Interviewer: The target is a MOSC domain-containing protein from Pseudomonadota, possibly just one domain of it: MASINELKTHFLHPGKIEWIGLRNSQSREIIHVDTAEVLLDHGLVGDKSAQKPGSKRQITLIQAEYFSVMESFLHKKKISPEILRRNIVVSGINLSVLLKNNLKINGVIIEITGNCAPCKKMEEALGFGAFNAMRNHGGVNAAVRKGGVISVGDEVQVSIEKSSVDSPQKLLF

The starting binder is an antibody Fv, numbered sequentially along each chain: VH: QVQLQQSGAELVKPGASVKLSCKASGYTLIGVYIQWVKQRPGQGLEWIGEIDLYLGNANYNQKFKGKATLTVDTSSSTAYMQLSSLTSEDSAVYYCANGITALDYWGQGTTLTVSS VL: DVVMTQTPLSLPVSLGDQASISCRSSQSLLTPIRINRLHWYLQKPGQSPKLLIYKADDRYSGVPDRFSGSGSGTDFTLKISRVEAEDLGVYFCSQLLYRRSTFGGGTKLEIK

This is the structural model for those sequences.
């Protein structure tokens, strides 16, 4: 019988990048991009979080599946990715179980460093109840461990270190 | 506001190569993608590929691999498409366009005629 | 590859008529973020294509409200509520899914 830690690594499919956005440091504009350069220990080139090294919140990620959860709670249709102000939308994998684990994306390595809590200003963006609706569904923070280039449509693979799993890592790809 | 200016009409012989240009202006360099589209006379639109103006990585329609080569000159904000081993099938109007979700900015088109 | 099929190929109308154009894709264009990656363009004679509708039902800036898009997944429709002379030309649907694009064959809107 597989351990609980082993079961957390059982993904039916690799993830996929659905959307990438960059937060302009000089305005509140979100720049939607198809491809982004990822800098070691900084984040995404052109994103305001990439200006300083060493943060635990160099890149923010949210699951595409959480959009329908928030739409249901808020009685809204078509919540736009720009409103959530996360850098990367990923489909097909549960990011919330991967704290301290690595994601591999086209040679880039990022480590999930914690939950990304909703900002109090989310009520201004999505209306009454939005902060509550996003709690525990706001995605994750990550730090860059190996840089490179990522694109919409790239596969997101989970990389589990040997010491965190009782059995050899198994990719469902 | 993005503006795309394409190079002028070309008349070339079969078997030759040609290099078409698309100069982009009115934007920041990061996050700009140039799509290339072919349209033969009286025909529909056919996607050739795309290139990132900043990173220079290209992505091609499989049909055009070996026919088209996409490059960029970031200092001049210009994308290029080289078409090789030209035949009459390559006679068309070629568009460059900009966009990620949809193609909201289009160049004026470059007419290529391949004739002996 | 995603195949885009438009019908009809030619659509003769009288000015003031309603027009309806169909586009079908071989794969669902509805992404996991609940966005249909289906777009509509108009190409007038001698001009480059111009974006009309993106994400199936969003009108692009400056497009008159007589144009509307609908549908989801694999079946999409463009409607023109009252055709004007400036609306004549060839309409294309397209998809741009995961950095690959394909176009429908086009529908020529012309006067009877």
């Amino acid at each position: 019988m597989a351990s609980i830690n082993e079961l957390k690594t059982h993904f039916l499919h690799p993830g996929k990048i659905e959307w990438i956005g960059l937060r302009n440091s000089q305005s509140r504009e979100i720049i939607h991009v198809d491809t982004a350069e990822v800098l070691l220990d900084h984040g995404l080139v052109g994103d305001k979080s990439a200006q300083k090294p060493g943060s635990k919140r160099q890149i923010t990620l949210i699951q595409a599946e959480y959009f329908s959860v928030m739409e249901s709670f808020l009685h809204k249709k078509k919540i736009s990715p720009e409103i959530l102000r996360r850098n990367i939308v990923v489909s097909g994998i549960n990011l919330s179980v991967l704290l301290k684990n690595n994601l591999k994306i086209n040679g880039v390595i990022i480590e999930i460093t914690g939950n990304c809590a909703p900002c109090k200003k989310m009520e201004e963006a999505l209306g009454f109840g939005a902060f509550n609706a996003m709690r525990n569904h706001g995605g994750v923070n990550a730090a860059v461990r190996k840089g490179g280039v990522i694109s919409v449509g790239d596969e997101v693979q989970v990389s589990i270190e040997k010491s965190s799993v009782d059995s050899p890592q198994k990719l469902l790809f | 506001q993005v503006q795309l200016q394409q190079s002028g009409a070309e008349l070339v012989k079969p078997g030759a190569s040609v290099k078409l240009s698309c100069k982009a202006s009115g934007y920041t360099l990061i996050g700009v993608y140039i799509q290339w589209v072919k349209q033969r006379p009286g025909q529909g639109l056919e996607w050739i590929g795309e290139i990132d103006l900043y990173l220079g990585n290209a992505n091609y329609n499989q049909k055009f691999k070996g026919k088209a080569t996409l490059t960029v000159d970031t200092s001049s904000s210009t994308a290029y498409m080289q078409l090789s081993s030209l035949t009459s099938e390559d006679s068309a109007v070629y568009y460059c366009a900009n966009g990620i979700t949809a193609l909201d900015y289009w160049g004026q088109g470059t007419t290529l005629t391949v004739s002996s | 590859d995603v195949v885009m099929t438009q019908t009809p190929l030619s659509l003769p109308v009288s000015l003031g008529d309603q027009a309806s154009i169909s586009c079908r894709s071989s794969q669902s264009l509805l992404t996991p973020i609940r966005i249909n990656r289906l777009h509509w363009y108009l190409q007038k004679p001698g001009q480059s294509p111009k974006l009309l509708i993106y994400k199936a039902d969003d009108r692009y800036s400056g497009v008159p409200d007589r144009f509307s898009g609908s549908g989801s997944g694999t079946d999409f429709t463009l409607k023109i509520s009252r055709v004007e002379a400036e609306d004549l030309g060839v309409y294309f649907c397209s998809q741009l899914l995961y950095r690959r694009s394909t176009f429908g064959g086009g529908t020529k809107l012309e006067i009877k």

Where does it sit?

Designer: Every structure and outcome here is computed, with effects on binding inferred from modelled complexes rather than measured. The heavy chain covers target H32 through T35, with heavy Y33 hydrogen-bonding to the backbone and heavy E50 near the like-charged target D34. Light I33 rests on a hydrophobic patch of target W19, A64, F67 and V89. Light Y98 hydrogen-bonds to target E18, while light R34 and D57 form salt bridges with target E71 and K78, respectively.

Interviewer: What happens in a mutant with heavy D52K and light R34N?

Designer: It scores below the start, which stays. Heavy position 52 goes from grazing target T35 to a salt bridge with target D154. Light N34 hydrogen-bonds to target E71 and the I79 backbone and rests against target K78, but is neutral. Losing the charge pair with E71 may outweigh those gains.

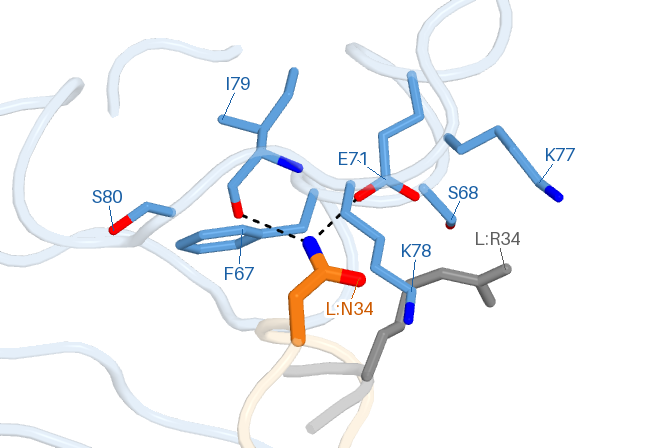
Light R34N near target E71, K78 and I79, with the old side chain gray, the new one orange and target residues blue. In every panel, a dashed line is a polar contact in that particular model; a bond that most other predictions lack is treated as absent in the text.

Interviewer: How about heavy N57L with light R34K?

Designer: This ranks far worse, with no reliable placement on the target. Heavy N57 only brushes target T35, whereas light R34 pairs with target E71. Lysine keeps the charge but lacks arginine's reach and broad hydrogen-bonding tip. That could matter, though either swap may be responsible.

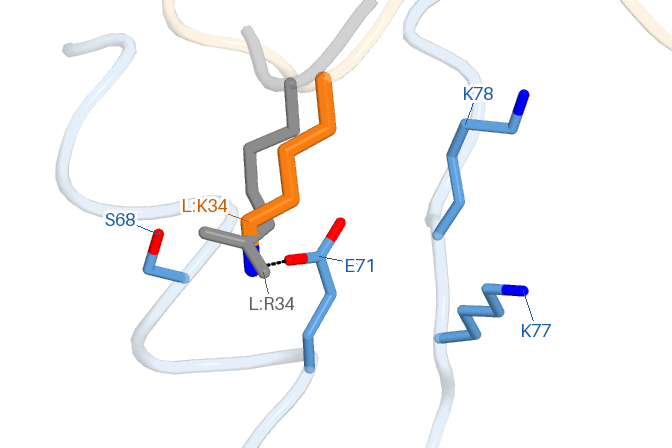
Light R34K beside target S68, E71 and K78.

Interviewer: And heavy Y54Q with light R99Y?

Designer: The mutant comes out far behind in the prediction, and its position is too uncertain to read contacts. It gives up heavy Y54, which skims target E37, and light R99, which lies against target D34 and S151. A rigid, neutral ring may suit that acidic neighbourhood less than flexible arginine.

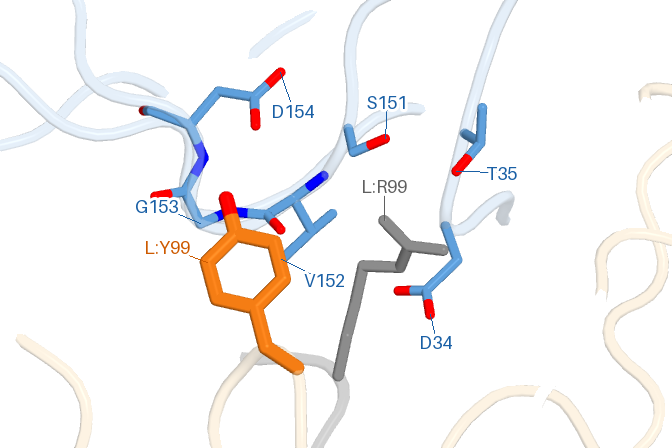
Light R99Y near target D34 and S151, with the mutant overlaid on the earlier design's pose.

Interviewer: What does heavy Y54R do alongside light I33N?

Designer: Predicted binding is greatly reduced, and no convincing complex emerges. Heavy Y54 has only marginal contact, but light I33 covers target W19, A64, F67 and V89. Polar asparagine on that greasy surface is the likelier problem. The start remains the best design so far.

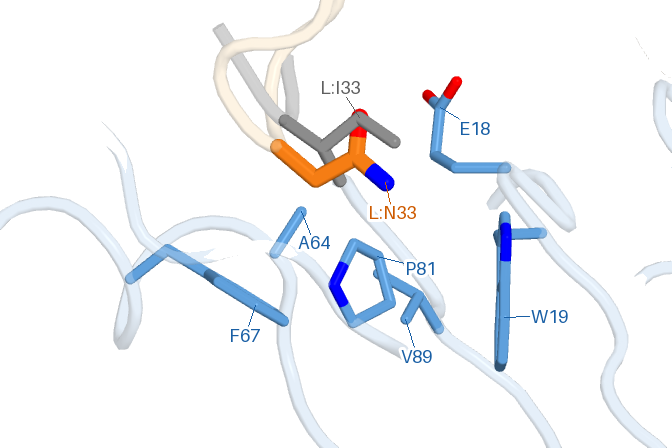
Light I33N among target W19, A64, F67 and V89.

Interviewer: Take heavy I100V and light L96K, both in the CDR3 loops.

Designer: That mutant ranks better, and both swaps carry forward. The smaller heavy V100 still lies against target H32, V33 and D34. Light L96 makes no lasting contact, whereas K96 forms a salt bridge with target D34, plausibly offsetting repulsion from heavy E50. Light I33 and I35 also reach target P81, and light Y98 reaches target V152. The bridge is an attractive explanation, but it is not tested alone.

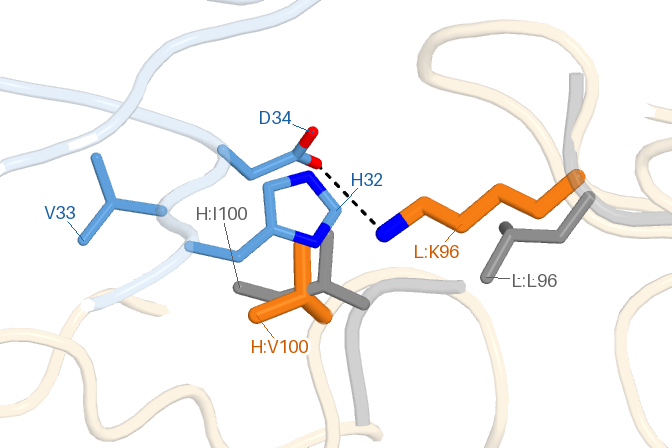
Heavy I100V and light L96K around target H32, V33 and D34.

Interviewer: How does heavy I30L fare with light Y98R?

Designer: It scores below the best design so far. Heavy position 30 has only glancing contacts either way. Light Y98 lies across target K16, E18, V152 and G153 and hydrogen-bonds to E18; arginine loses all that and puts positive charge beside K16, probably a repulsive arrangement. Light I33 also leaves target V89, and light I35 leaves target P81.

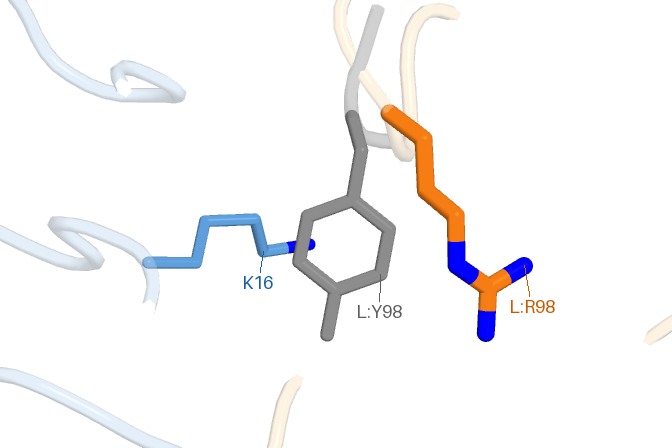
Light Y98R near target K16, with the old binder overlaid on the new pose.

Interviewer: What about light D57E with light R99Y?

Designer: The pair ranks far worse. Light D57 bridges to target K78, but glutamate hardly reaches that lysine despite having the same charge, so geometry seems to count. Tyrosine at light 99 exchanges arginine's packing against target S151 for faint contact with S151 and V152. Both swaps thin the interface.

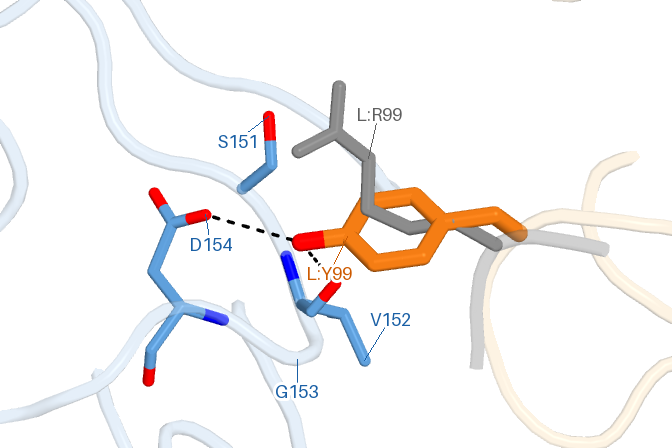
Light R99Y beside target S151 and V152.

Interviewer: Suppose heavy I30L is paired with light T31L.

Designer: Predicted binding is sharply reduced, with no trustworthy pose. Heavy I30 only skirts target L22, I31, V45 and G46, and light T31 just brushes target E18. Such faint contacts do not explain the drop.

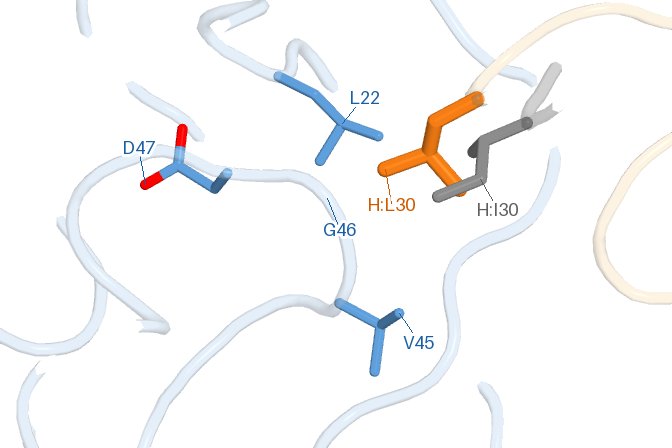
Heavy I30L near target L22, V45 and G46.

Interviewer: And heavy D52Y with light Y98F?

Designer: Predicted binding is about unchanged, so neither swap is adopted. Heavy position 52 stays peripheral, grazing target V33 as well as T35. Light F98 loses its contact with target E18, hydrogen bond included, yet still covers target K16, V152 and G153. The ring may therefore matter more than the hydroxyl.

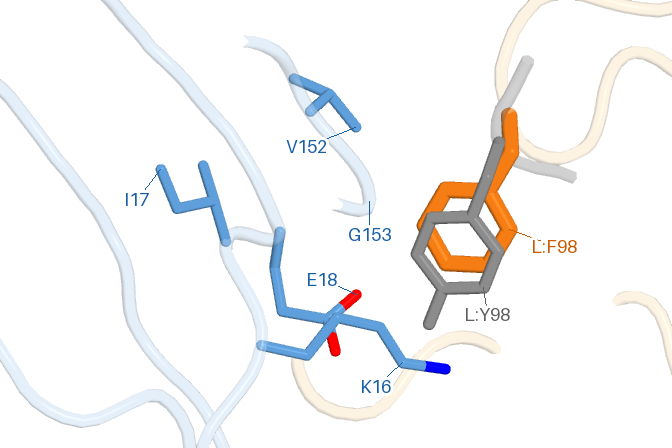
Light Y98F beside target K16, E18, V152 and G153.

Interviewer: Where do light R34Y and light Y98E land together?

Designer: They come out behind in the prediction. Light Y34 rests on target S68 but gives up the salt bridge with target E71. Light E98 gains a bridge to target K16 at the expense of the ring's broad packing, and light I33 slips off target V89. The new charge pair apparently cannot cover the combined losses.

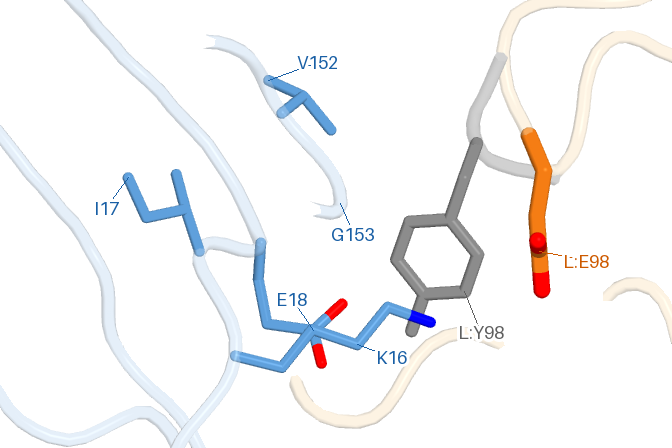
Light Y98E near target K16 and E18.

Interviewer: What of light I33V with light Y98F?

Designer: This mutant scores far below the best design so far and cannot be placed reliably. Light I33 fills the space against target A64, F67, P81 and V89, and valine is one carbon shorter. Since light Y98F, which removes the hydrogen bond to target E18, is tolerated in another pairing, I suspect underfilling of that patch.

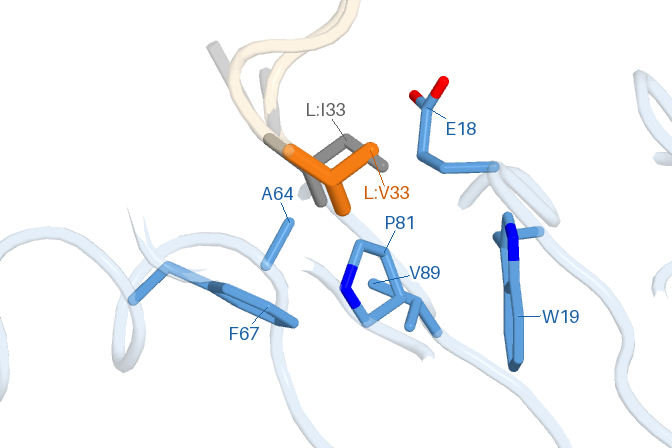
Light I33V among target A64, F67, P81 and V89.

Interviewer: How does heavy Y54T with light D57W compare?

Designer: It ranks much worse. Neither new side chain holds a contact, so heavy Y54's faint touch on target E37 and V45 disappears along with light D57's bridge to target K78. Heavy V100 also loses target V33 and D34, and light I33 loses target V89, suggesting that the whole fit loosens.

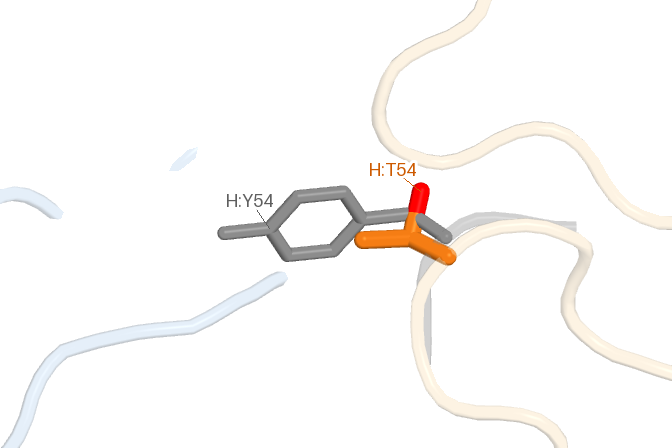
Heavy Y54T, with the old binder overlaid on the new pose and no target residue near enough to draw.

Interviewer: What follows from heavy G31D and light P32A, both in CDR1 loops?

Designer: Predicted binding is reduced. Heavy G31 grazes target V33, while aspartate finds no partner. Light P32 sits against target E18 and S91; alanine keeps only E18 and lacks proline's loop-stiffening ring. Despite some new contacts elsewhere, heavy Y33 loses its packing on target D34 and its hydrogen bond to the target T35 backbone, which could reflect shifted loops.

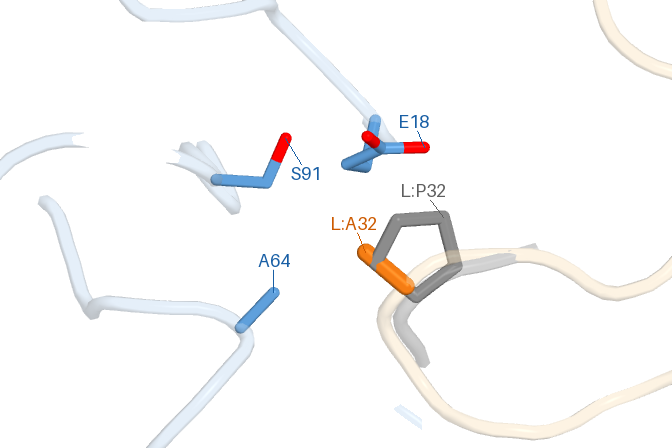
Light P32A beside target E18 and S91.

Interviewer: And heavy A102Y with light R100K, in the CDR3 loops?

Designer: This one comes out ahead in the prediction and becomes the best design so far. Neither position touches the target consistently, before or after, and light I35 even loses target P81. An effect on loop support is conceivable, but the contacts do not account for the gain.

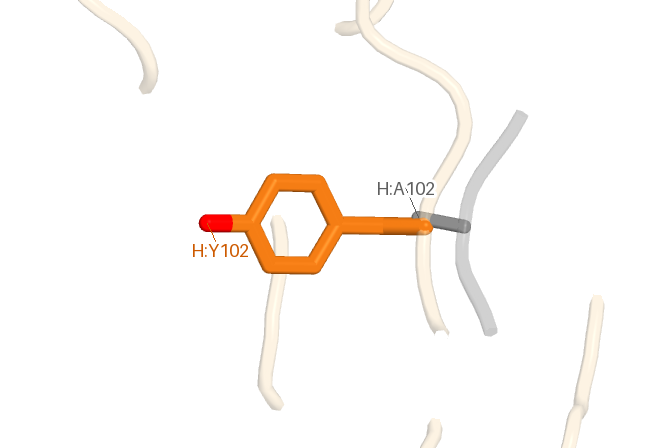
Heavy A102Y, with no target residue close enough to appear.

Interviewer: What about heavy N57I with light R37Y?

Designer: Predicted binding is improved, and both swaps are kept. Heavy N57 merely brushes target T35, whereas isoleucine settles against target V149, a sensible hydrophobic match. Light position 37 skims target E18 and W19 either way. Light I35 takes over target P81 from light I33, which gains target E18, and light R99 trades target V152 for D34. The V149 contact may help, though heavy N57L appears in an unsuccessful pair, so hydrophobicity is no guarantee.

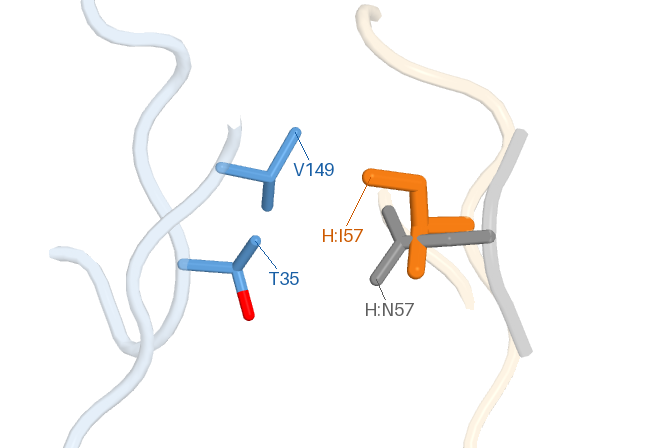
Heavy N57I near target T35 and V149.

Interviewer: How does light D58Q do with light Y98F?

Designer: It scores below the best design so far. In that design light D58 also bridges to target K78, and neutral glutamine lets go of it. Light F98 keeps its packing but cannot hydrogen-bond to target E18. Given the earlier tie involving light Y98F, the missing salt bridge seems the likelier cost.

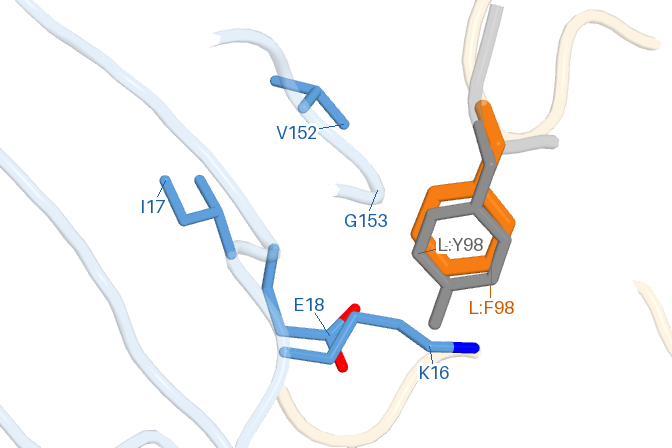
Light Y98F near target K16, E18 and G153.

Interviewer: And heavy I30L with heavy Y33M?

Designer: The two rank about level with the best design so far, which stays. Heavy L30 turns glancing contact with target L22, I31 and G46 into real packing. Heavy M33 only grazes target D34, losing tyrosine's packing and its hydrogen bonds to the backbone of target D34 and T35. Gain and loss may cancel.

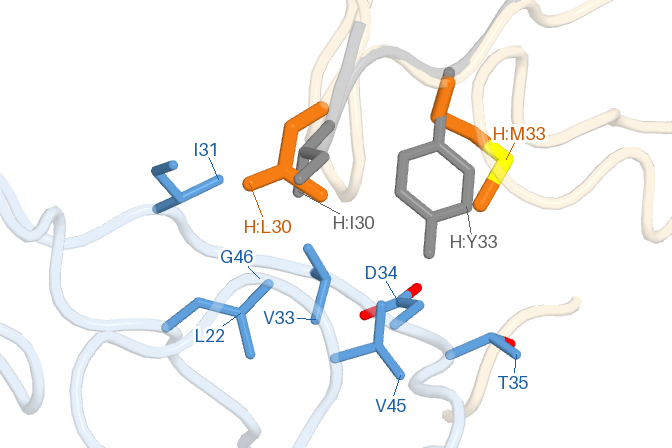
Heavy I30L and Y33M beside target L22, I31, D34, T35 and G46.

Interviewer: Which design is best overall?

Designer: The one carrying heavy N57I, I100V and A102Y with light R37Y, L96K and R100K. It ranks far better than the start, and its modelled interface is confident.

Its sequences are: VH: QVQLQQSGAELVKPGASVKLSCKASGYTLIGVYIQWVKQRPGQGLEWIGEIDLYLGIANYNQKFKGKATLTVDTSSSTAYMQLSSLTSEDSAVYYCANGVTYLDYWGQGTTLTVSS VL: DVVMTQTPLSLPVSLGDQASISCRSSQSLLTPIRINYLHWYLQKPGQSPKLLIYKADDRYSGVPDRFSGSGSGTDFTLKISRVEAEDLGVYFCSQKLYRKSTFGGGTKLEIK

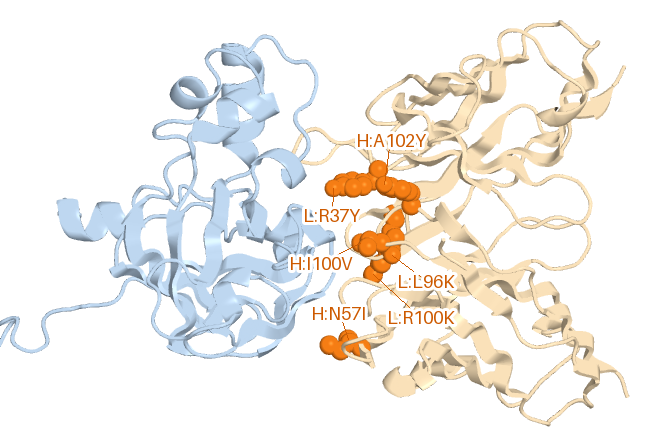
The final complex, with the target pale blue, the binder pale orange and side chains that differ from the start as orange spheres.

Interviewer: So what does this target want from a binder?

Designer: Because the swaps come in pairs, each preference is an inference. The predictions favor isoleucine at light 33, filling the patch around target A64, F67 and V89, with proline beside it at light 32. They favor an aromatic ring at light 98 across target K16 and G153, and arginine at light 99 against target S151.

Around that packing, they favor matched charges: light R34 for target E71, light D57 and D58 for target K78, and light K96 for target D34. On the heavy side, V100 covers target H32 and D34, and I57 meets target V149. Heavy Y33 holds the target backbone, though it can be replaced alongside heavy I30L with little predicted change.

They disfavor a smaller or polar residue at light 33, a charge in place of the ring at light 98, tyrosine at light 99, and disturbing the salt bridges to target E71 and K78, even with a side chain of the same charge.